# Reworking a nanobody against BolA, one residue at a time

The surface this binder covers is a patch of helix and adjoining loop on BolA, a DNA-binding transcriptional regulator, here from Acetobacteraceae. The patch is mixed: greasy leucine, alanine and methionine side chains sit among charged and polar ones. The binder is a nanobody, a single antibody domain that grips its target mostly through three loops, CDR1 to CDR3. Everything said here about structure and binding was computed, not measured at the bench.

Target sequence: MGKSQMRLNRMKKIVETALAPQEMAIEDESHRHAHHSAVKHAEIGGGETHYRMVIVSQKFMGMNRVQRSRLVHELLREEFTTGLHALALTLKTPEEYESLPKIRP

Starting binder sequence: EVQLVESGGGLVQAGGSLRLSCVASGITIGNNFLAWYRQPPGNERDWVATILKSLTLYADSVKGRFTVSRDNAKNTLYLQMNSLEPEDTATYYCWDSNRNIWGQGTLVTVSS

Here is the predicted structure of the unmutated complex.
Amino acid sequence: MGKSQMRLNRMKKIVETALAPQEMAIEDESHRHAHHSAVKHAEIGGGETHYRMVIVSQKFMGMNRVQRSRLVHELLREEFTTGLHALALTLKTPEEYESLPKIRP
Amino acid sequence: EVQLVESGGGLVQAGGSLRLSCVASGITIGNNFLAWYRQPPGNERDWVATILKSLTLYADSVKGRFTVSRDNAKNTLYLQMNSLEPEDTATYYCWDSNRNIWGQGTLVTVSS
């Protein structure tokens, strides 16, 4: 049980430490890709290859979508060398995620 | 008292260089998520650069011309600005996101 979630837990800790998110959700979506021949052959040593992440953090302030994605990919770079294949990312500031008052003029 | 104080701004001709400093007091900046922003006259505050440990990121408009760095022994964040353009004219602010504190800003004016 705990062993099968080691990548998820590592990534959660990395994101929490670096981005101090107000909200965070991470979902393992590897099961949606188990039909593919590459994923099929990786089943013996694989799993934990595809994730969806929602991260709400003030540290994204002033960054566009590409810049935010670049930051997250760099934070998780080591995971891509050890079996992480794909991330589907939703990266927002708290203001974007909630109906907050307008930024002061 | 916790403060960030920017300095190093001034008037410079296009093509010139400046180095901005942001000195922290009352806190240790360490490996904090630190950033530079700028506010052009009459406009909103724009993101310029971020540093977190050894990771650096830049806005497209300054990439290749600006370099962010820190010196933990001096508790100071730097922004080296090269090949300055009139469009770089702004008040520059440093931000420590971990404590959500801002400096008071330093004005950079780039004449054509």

Residues are numbered sequentially along each chain, not by an antibody scheme.

In the starting model, the binder's Phe33 (CDR1) lay against the target's Lys59 and Leu71. From CDR2, Leu52 met the target's Ala18, Leu55 met Glu74, and Leu57 met Arg70 and Leu71. In CDR3, the binder's Trp95 covered the target's Gln58, Lys59 and Met61, while Ser97 and Asn98 both hydrogen-bonded to Lys59. The framework helped too: Tyr37 hydrogen-bonded to the backbone of the target's Met61 and packed on that residue, Trp102 also packed on Met61, and Trp47 covered Gly62, Met63 and Gln67. One awkward spot was the binder's Lys63, which sat near the target's Arg70, like charge facing like.

Each trial below made one replacement in the incumbent, the best design so far, and was compared with it.

## Trial 1: tyrosine 58 to aspartate

Tyr58 sits in CDR2 at the margin of the interface, where it only grazed the target's Gln67. The replacement swapped a large aromatic ring for a short, negatively charged side chain.

With tyrosine 58 to aspartate, the predicted affinity of the binder for the target fell, and the incumbent stayed. The model showed no lasting contact between Asp58 and the target. Losing the ring's light touch may have contributed, though so slight a contact is thin evidence.

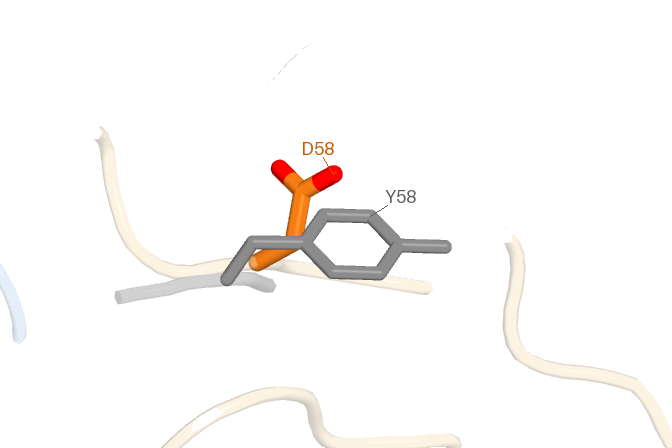
Tyrosine 58 to aspartate, with the old side chain in gray and the new one in orange; no target residue, which would be blue, is close enough to be drawn. Throughout, dashed lines are the polar contacts of just the one model drawn; the text counts only contacts that most of the models share.

## Trial 2: phenylalanine 33 to tryptophan

Phe33, in CDR1, packed on the target's Lys59 and Leu71. Tryptophan is also aromatic, but bulkier.

With tryptophan 33 in place, the binder was predicted to underperform the incumbent by a wide margin, so Phe33 was kept. The modelling did not settle on a trustworthy placement for this variant, so its contacts cannot be read. One plausible inference is that the larger side chain did not fit the space phenylalanine had filled.

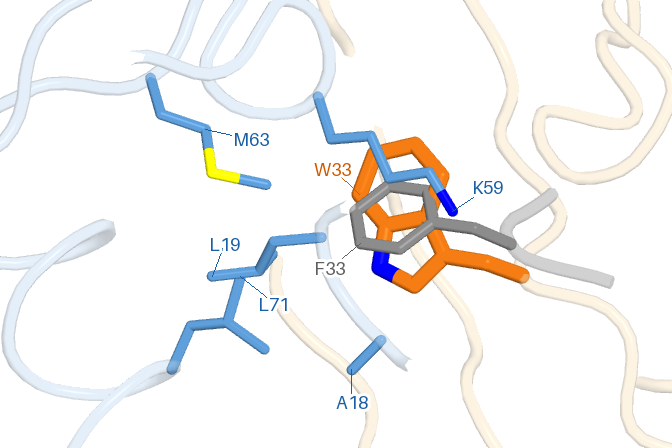
Phenylalanine 33 to tryptophan, shown with the target's Ala18, Leu19, Lys59, Met63 and Leu71.

## Trial 3: leucine 52 to lysine

Leu52, in CDR2, rested on the target's Ala18, a small nonpolar contact. The replacement put a long, positively charged side chain there.

The predicted binding outlook for leucine 52 to lysine was strongly negative, and the incumbent was unchanged. Again the model gave no dependable arrangement of the two chains. A likely reason is that a charged group is poorly matched to a nonpolar neighbor such as Ala18.

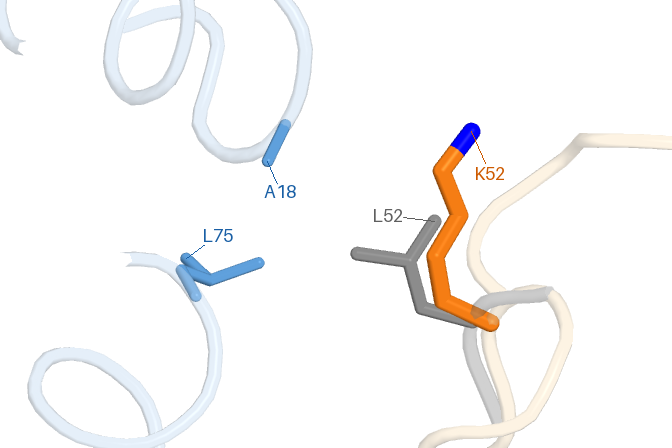
Leucine 52 to lysine, with the variant laid onto the earlier design's pose, near the target's Ala18 and Leu75.

## Trial 4: leucine 52 to tyrosine

The same CDR2 position was tried again, still starting from Leu52 against the target's Ala18. This time the newcomer was a large aromatic residue with a polar tip.

With leucine 52 to tyrosine, the predicted affinity of the binder for the target rose, and this design became the incumbent. Tyr52 kept the contact with Ala18 and added one with the target's Leu75. The broader nonpolar coverage offered by the ring probably explains the gain.

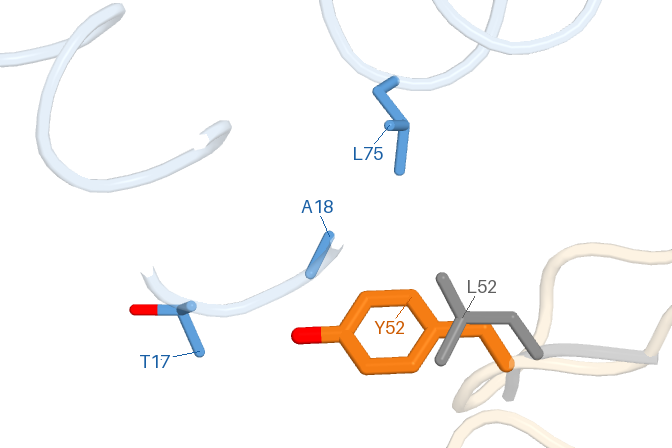
Leucine 52 to tyrosine, shown with the target's Thr17, Ala18 and Leu75.

## Trial 5: asparagine 98 to tyrosine

Asn98, in CDR3, hydrogen-bonded to the target's Lys59. Tyrosine is much larger, yet still carries a polar group.

With tyrosine 98 in place, the binder was predicted to match the incumbent, which kept its asparagine. The hydrogen bond was gone, and Tyr98 made no lasting contact with the target. That suggests the bond to Lys59 was not decisive by itself.

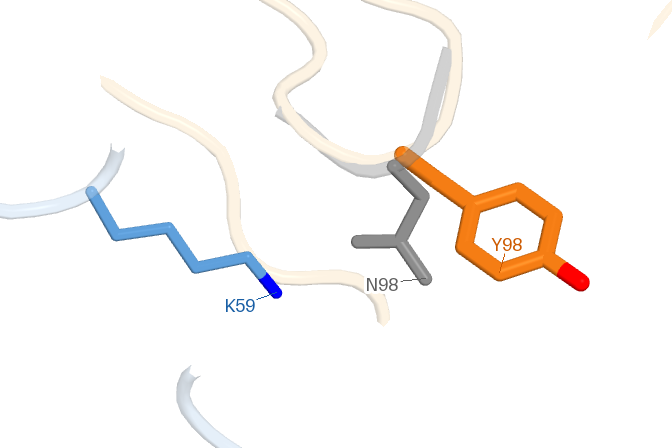
Asparagine 98 to tyrosine, shown with the target's Lys59.

## Trial 6: phenylalanine 33 to asparagine

This trial returned to the CDR1 residue that lay on the target's Lys59 and Leu71, replacing its ring with a small polar side chain.

For phenylalanine 33 to asparagine, the predicted binding outlook was heavily negative, and Phe33 stayed in the incumbent. No reliable placement emerged from the model. Asparagine has neither the size nor the greasy character to replace phenylalanine against Leu71, which probably counted against it.

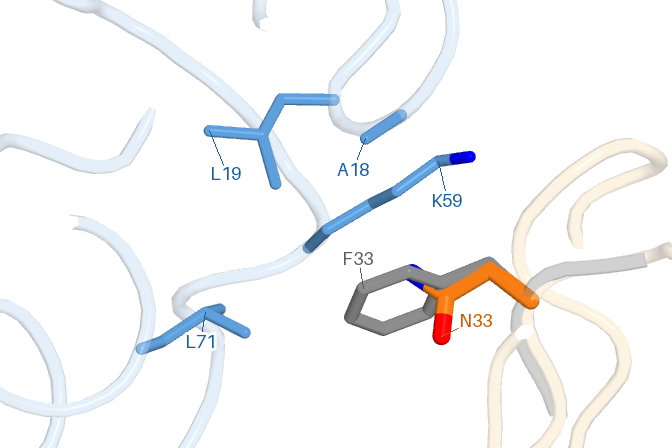
Phenylalanine 33 to asparagine, with the variant laid onto the earlier design's pose, near the target's Ala18, Leu19, Lys59 and Leu71.

## Trial 7: leucine 55 to isoleucine

In the incumbent, Leu55 of CDR2 packed on the target's Glu74 and Leu75. Isoleucine has the same number of atoms and is just as nonpolar, but it branches closer to the backbone.

With leucine 55 to isoleucine, the affinity of the binder for the target was predicted to rise, and the new design became the incumbent. Ile55 touched the same two target residues as before, so the contacts do not explain the gain. The different branching may fit slightly better, but that is a guess.

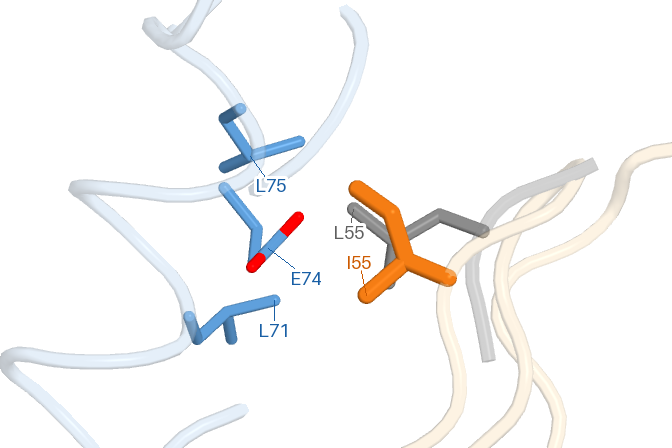
Leucine 55 to isoleucine, shown with the target's Leu71, Glu74 and Leu75.

## Trial 8: threonine 50 to leucine

Thr50, in CDR2, packed on the target's Met63. Leucine offered a larger, fully nonpolar side chain in its place.

With leucine 50 in place, the binder was predicted to perform on a par with the incumbent, which was left as it was. Leu50 held on to Met63 and also reached the target's Leu71. The added nonpolar contact evidently brought no predicted benefit, and the contacts alone do not say why.

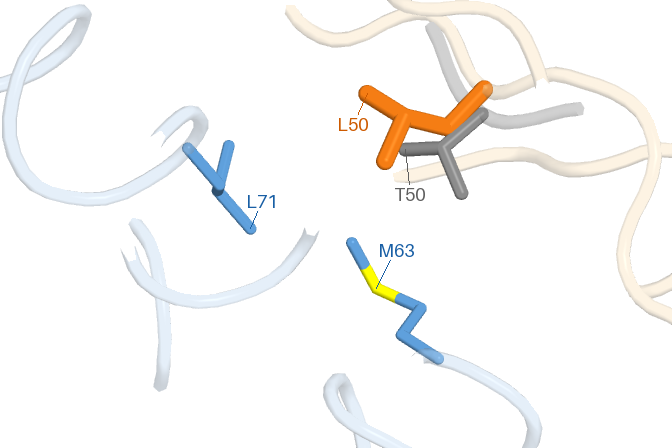
Threonine 50 to leucine, shown with the target's Met63 and Leu71.

## Trial 9: asparagine 98 to leucine

Asn98 was still hydrogen-bonded to the target's Lys59 in the incumbent. Here it gave way to a nonpolar side chain that cannot form such a bond.

The predicted binding outlook for asparagine 98 to leucine was negative, and the asparagine remained. Leu98 made no steady contact with the target. Since tyrosine 98 had lost the same bond without a predicted penalty, the missing bond cannot be the whole story; leucine's lack of any polar group may matter here.

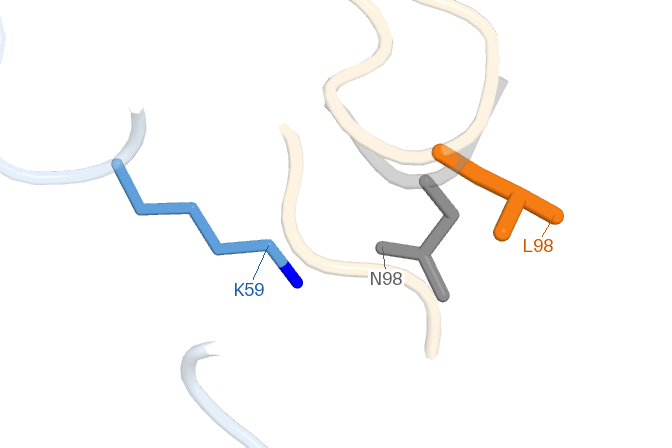
Asparagine 98 to leucine, shown with the target's Lys59.

## Trial 10: alanine 59 to threonine

Ala59 lies near the end of CDR2 and made only marginal contact with the target's Gln67. Threonine is a little larger and adds a hydroxyl group.

With alanine 59 to threonine, the predicted affinity of the binder for the target stayed where it was, as did the incumbent. Thr59 brushed Gln67 just as lightly as alanine had, which fits a position at the fringe of the interface.

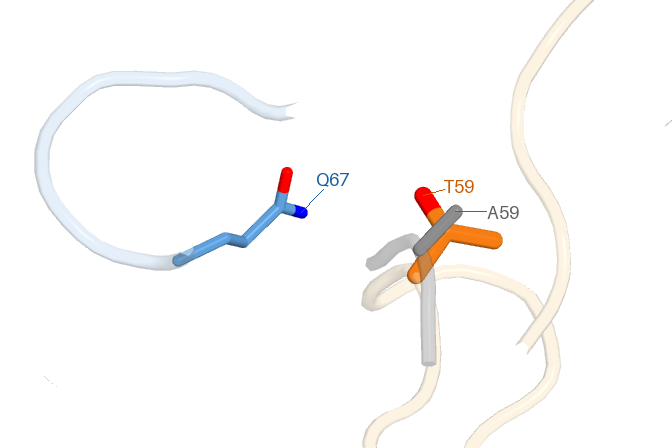
Alanine 59 to threonine, shown with the target's Gln67.

## Trial 11: phenylalanine 33 to serine

Phe33 still packed on the target's Lys59 and Leu71. Serine is a far smaller side chain, and a polar one.

With serine 33 in place, the binder was predicted to fall far short of the incumbent, which kept its phenylalanine. The model could not place the variant with any assurance. Serine is probably too small to cover what the ring had covered.

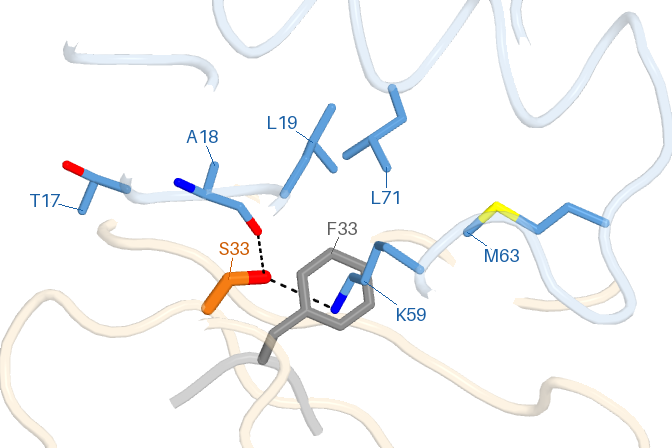
Phenylalanine 33 to serine, shown with the target's Thr17, Ala18, Leu19, Lys59, Met63 and Leu71.

## Trial 12: tryptophan 95 to isoleucine

Trp95, in CDR3, spread over the target's Gln58, Lys59 and Met61. Isoleucine is nonpolar too, but much smaller and not aromatic.

For tryptophan 95 to isoleucine, the predicted binding outlook was severely negative, and the tryptophan stayed. Ile95 kept no lasting contact with the target. The likely cause is the loss of a broad aromatic surface that a small aliphatic side chain could not replace.

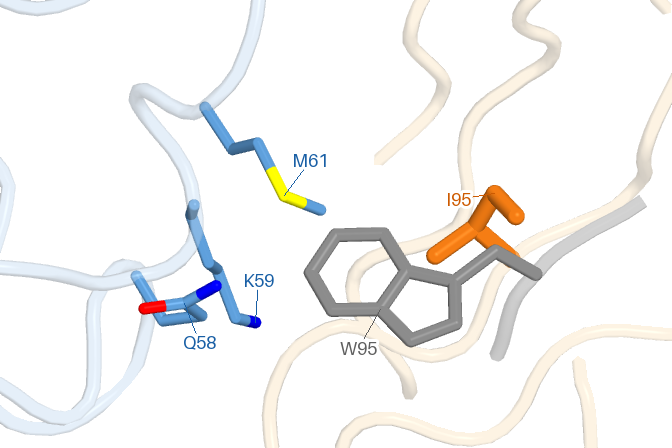
Tryptophan 95 to isoleucine, shown with the target's Gln58, Lys59 and Met61.

## Trial 13: serine 97 to alanine

Ser97, in CDR3, packed on the target's Lys59. The hydrogen bond it had made in the starting model no longer appeared in the incumbent. Alanine is about the same size but lacks the hydroxyl group.

With serine 97 to alanine, the predicted affinity of the binder for the target rose, and this design became the incumbent. Ala97 still packed on Lys59. With no hydrogen bond left to lose, dropping the hydroxyl may have cost little, but the contacts do not show where the improvement came from.

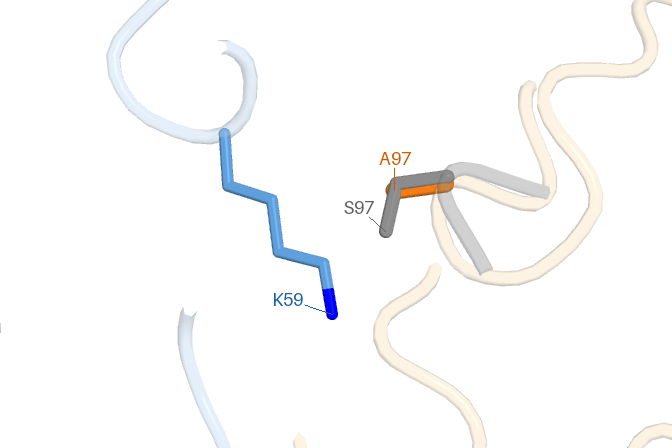
Serine 97 to alanine, shown with the target's Lys59.

## Trial 14: tyrosine 58 to aspartate, on the newer incumbent

The first replacement was tried again, now in a binder carrying Tyr52, Ile55 and Ala97. Tyr58 still only skimmed the target's Gln67.

With aspartate 58 in place, the binder was predicted to match the incumbent, which kept its tyrosine. Asp58 retained the faint contact with Gln67 that it had lacked in the first trial. The effect of this replacement therefore seems to depend on the rest of the binder, though which change made the difference was not isolated.

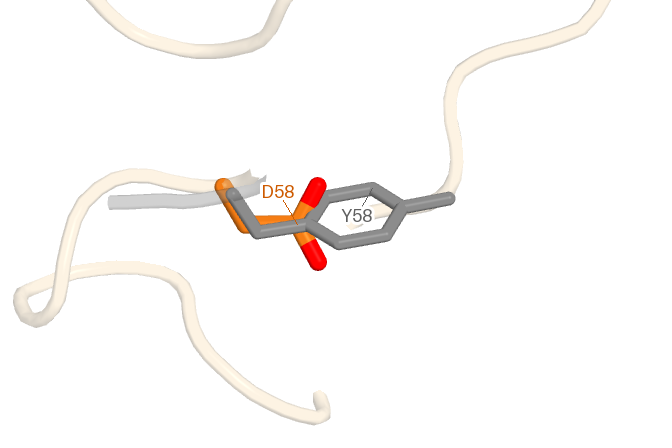
Tyrosine 58 to aspartate in the newer incumbent; no target residue is close enough to be drawn.

## Trial 15: leucine 57 to isoleucine

Leu57, in CDR2, packed on the target's Arg70 and Leu71. As at position 55, the replacement changed the branching but not the size or polarity.

The predicted binding outlook for leucine 57 to isoleucine was neutral, and the incumbent stood. Ile57 packed on the same pair of target residues, in keeping with how alike the two side chains are.

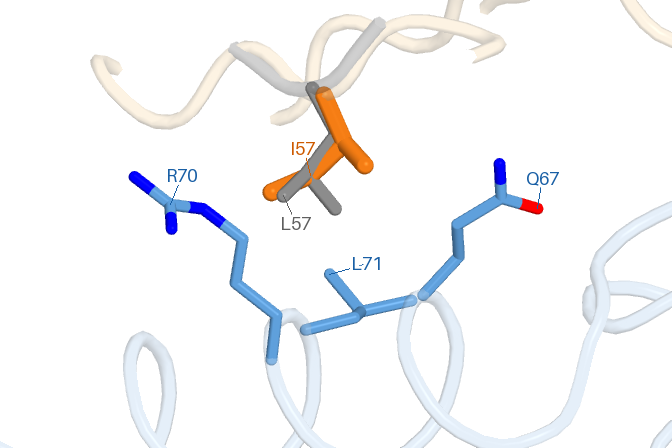
Leucine 57 to isoleucine, shown with the target's Gln67, Arg70 and Leu71.

## Trial 16: lysine 53 to glycine

Lys53, in CDR2, had no lasting contact with the target. Glycine removed the side chain altogether, along with its positive charge.

With lysine 53 to glycine, the binder's predicted affinity for the target stayed where it was, and the incumbent was retained. Gly53 made no steady contact either, so there was little at the interface to gain or lose.

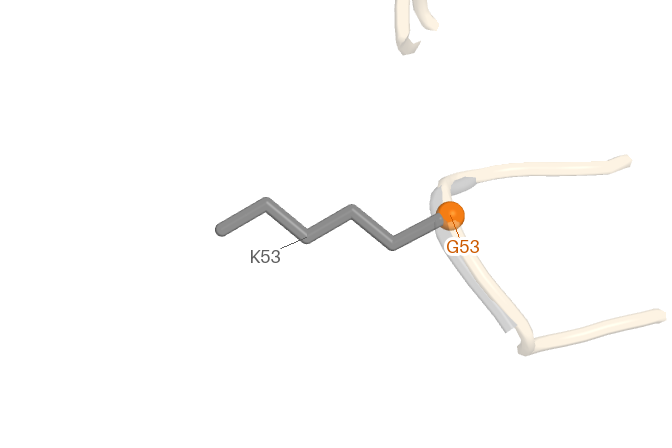
Lysine 53 to glycine; no target residue is close enough to be drawn.

## The best design

The incumbent after the last trial carried leucine 52 to tyrosine, leucine 55 to isoleucine and serine 97 to alanine. It was predicted to bind far better than the starting design, with a confidently modelled interface.

Final binder sequence: EVQLVESGGGLVQAGGSLRLSCVASGITIGNNFLAWYRQPPGNERDWVATIYKSITLYADSVKGRFTVSRDNAKNTLYLQMNSLEPEDTATYYCWDANRNIWGQGTLVTVSS

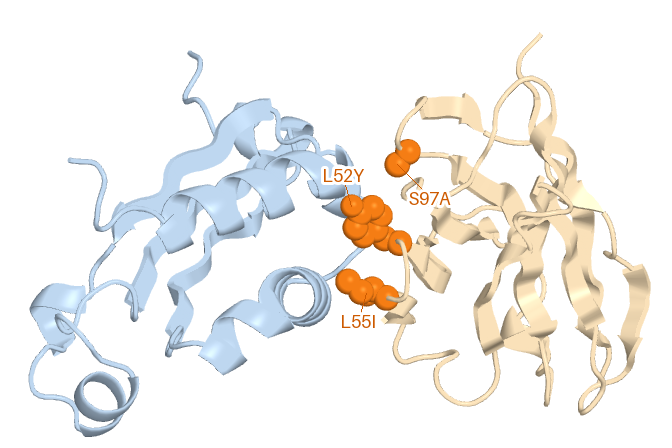
The whole final complex, with the target in pale blue, the binder in pale orange, and the side chains that differ from the start as orange spheres.

## What this target wants from a binder

The predictions favor large aromatic side chains at two anchor positions. Position 33 should stay phenylalanine, over the target's Lys59 and Leu71: larger tryptophan and smaller, polar asparagine and serine were all predicted to be far worse. Position 95 should stay tryptophan, over Gln58, Lys59 and Met61, since isoleucine lost that coverage.

CDR2 should present a mostly nonpolar face. At position 52, tyrosine was favored over leucine beside the target's Ala18 and Leu75, and lysine should be avoided. At position 55, isoleucine was favored over leucine, for reasons the contacts leave open. Position 57 accepted either one against Arg70 and Leu71, and position 50 accepted threonine or leucine.

Near the target's Lys59, alanine was favored at position 97. At position 98, asparagine and tyrosine were predicted to be equivalent, while leucine is best avoided. At the margins, positions 53 and 59 tolerated the changes tried. Tyrosine is the safer choice at 58, because aspartate was harmful in one background and neutral in another.

The framework residues Tyr37, Trp47 and Trp102 also touch the target, around Met61 to Met63 and Gln67, but no replacement tested them. The same goes for Lys63, whose positive charge near the target's Arg70 looks unfavorable on general grounds and remains an open question.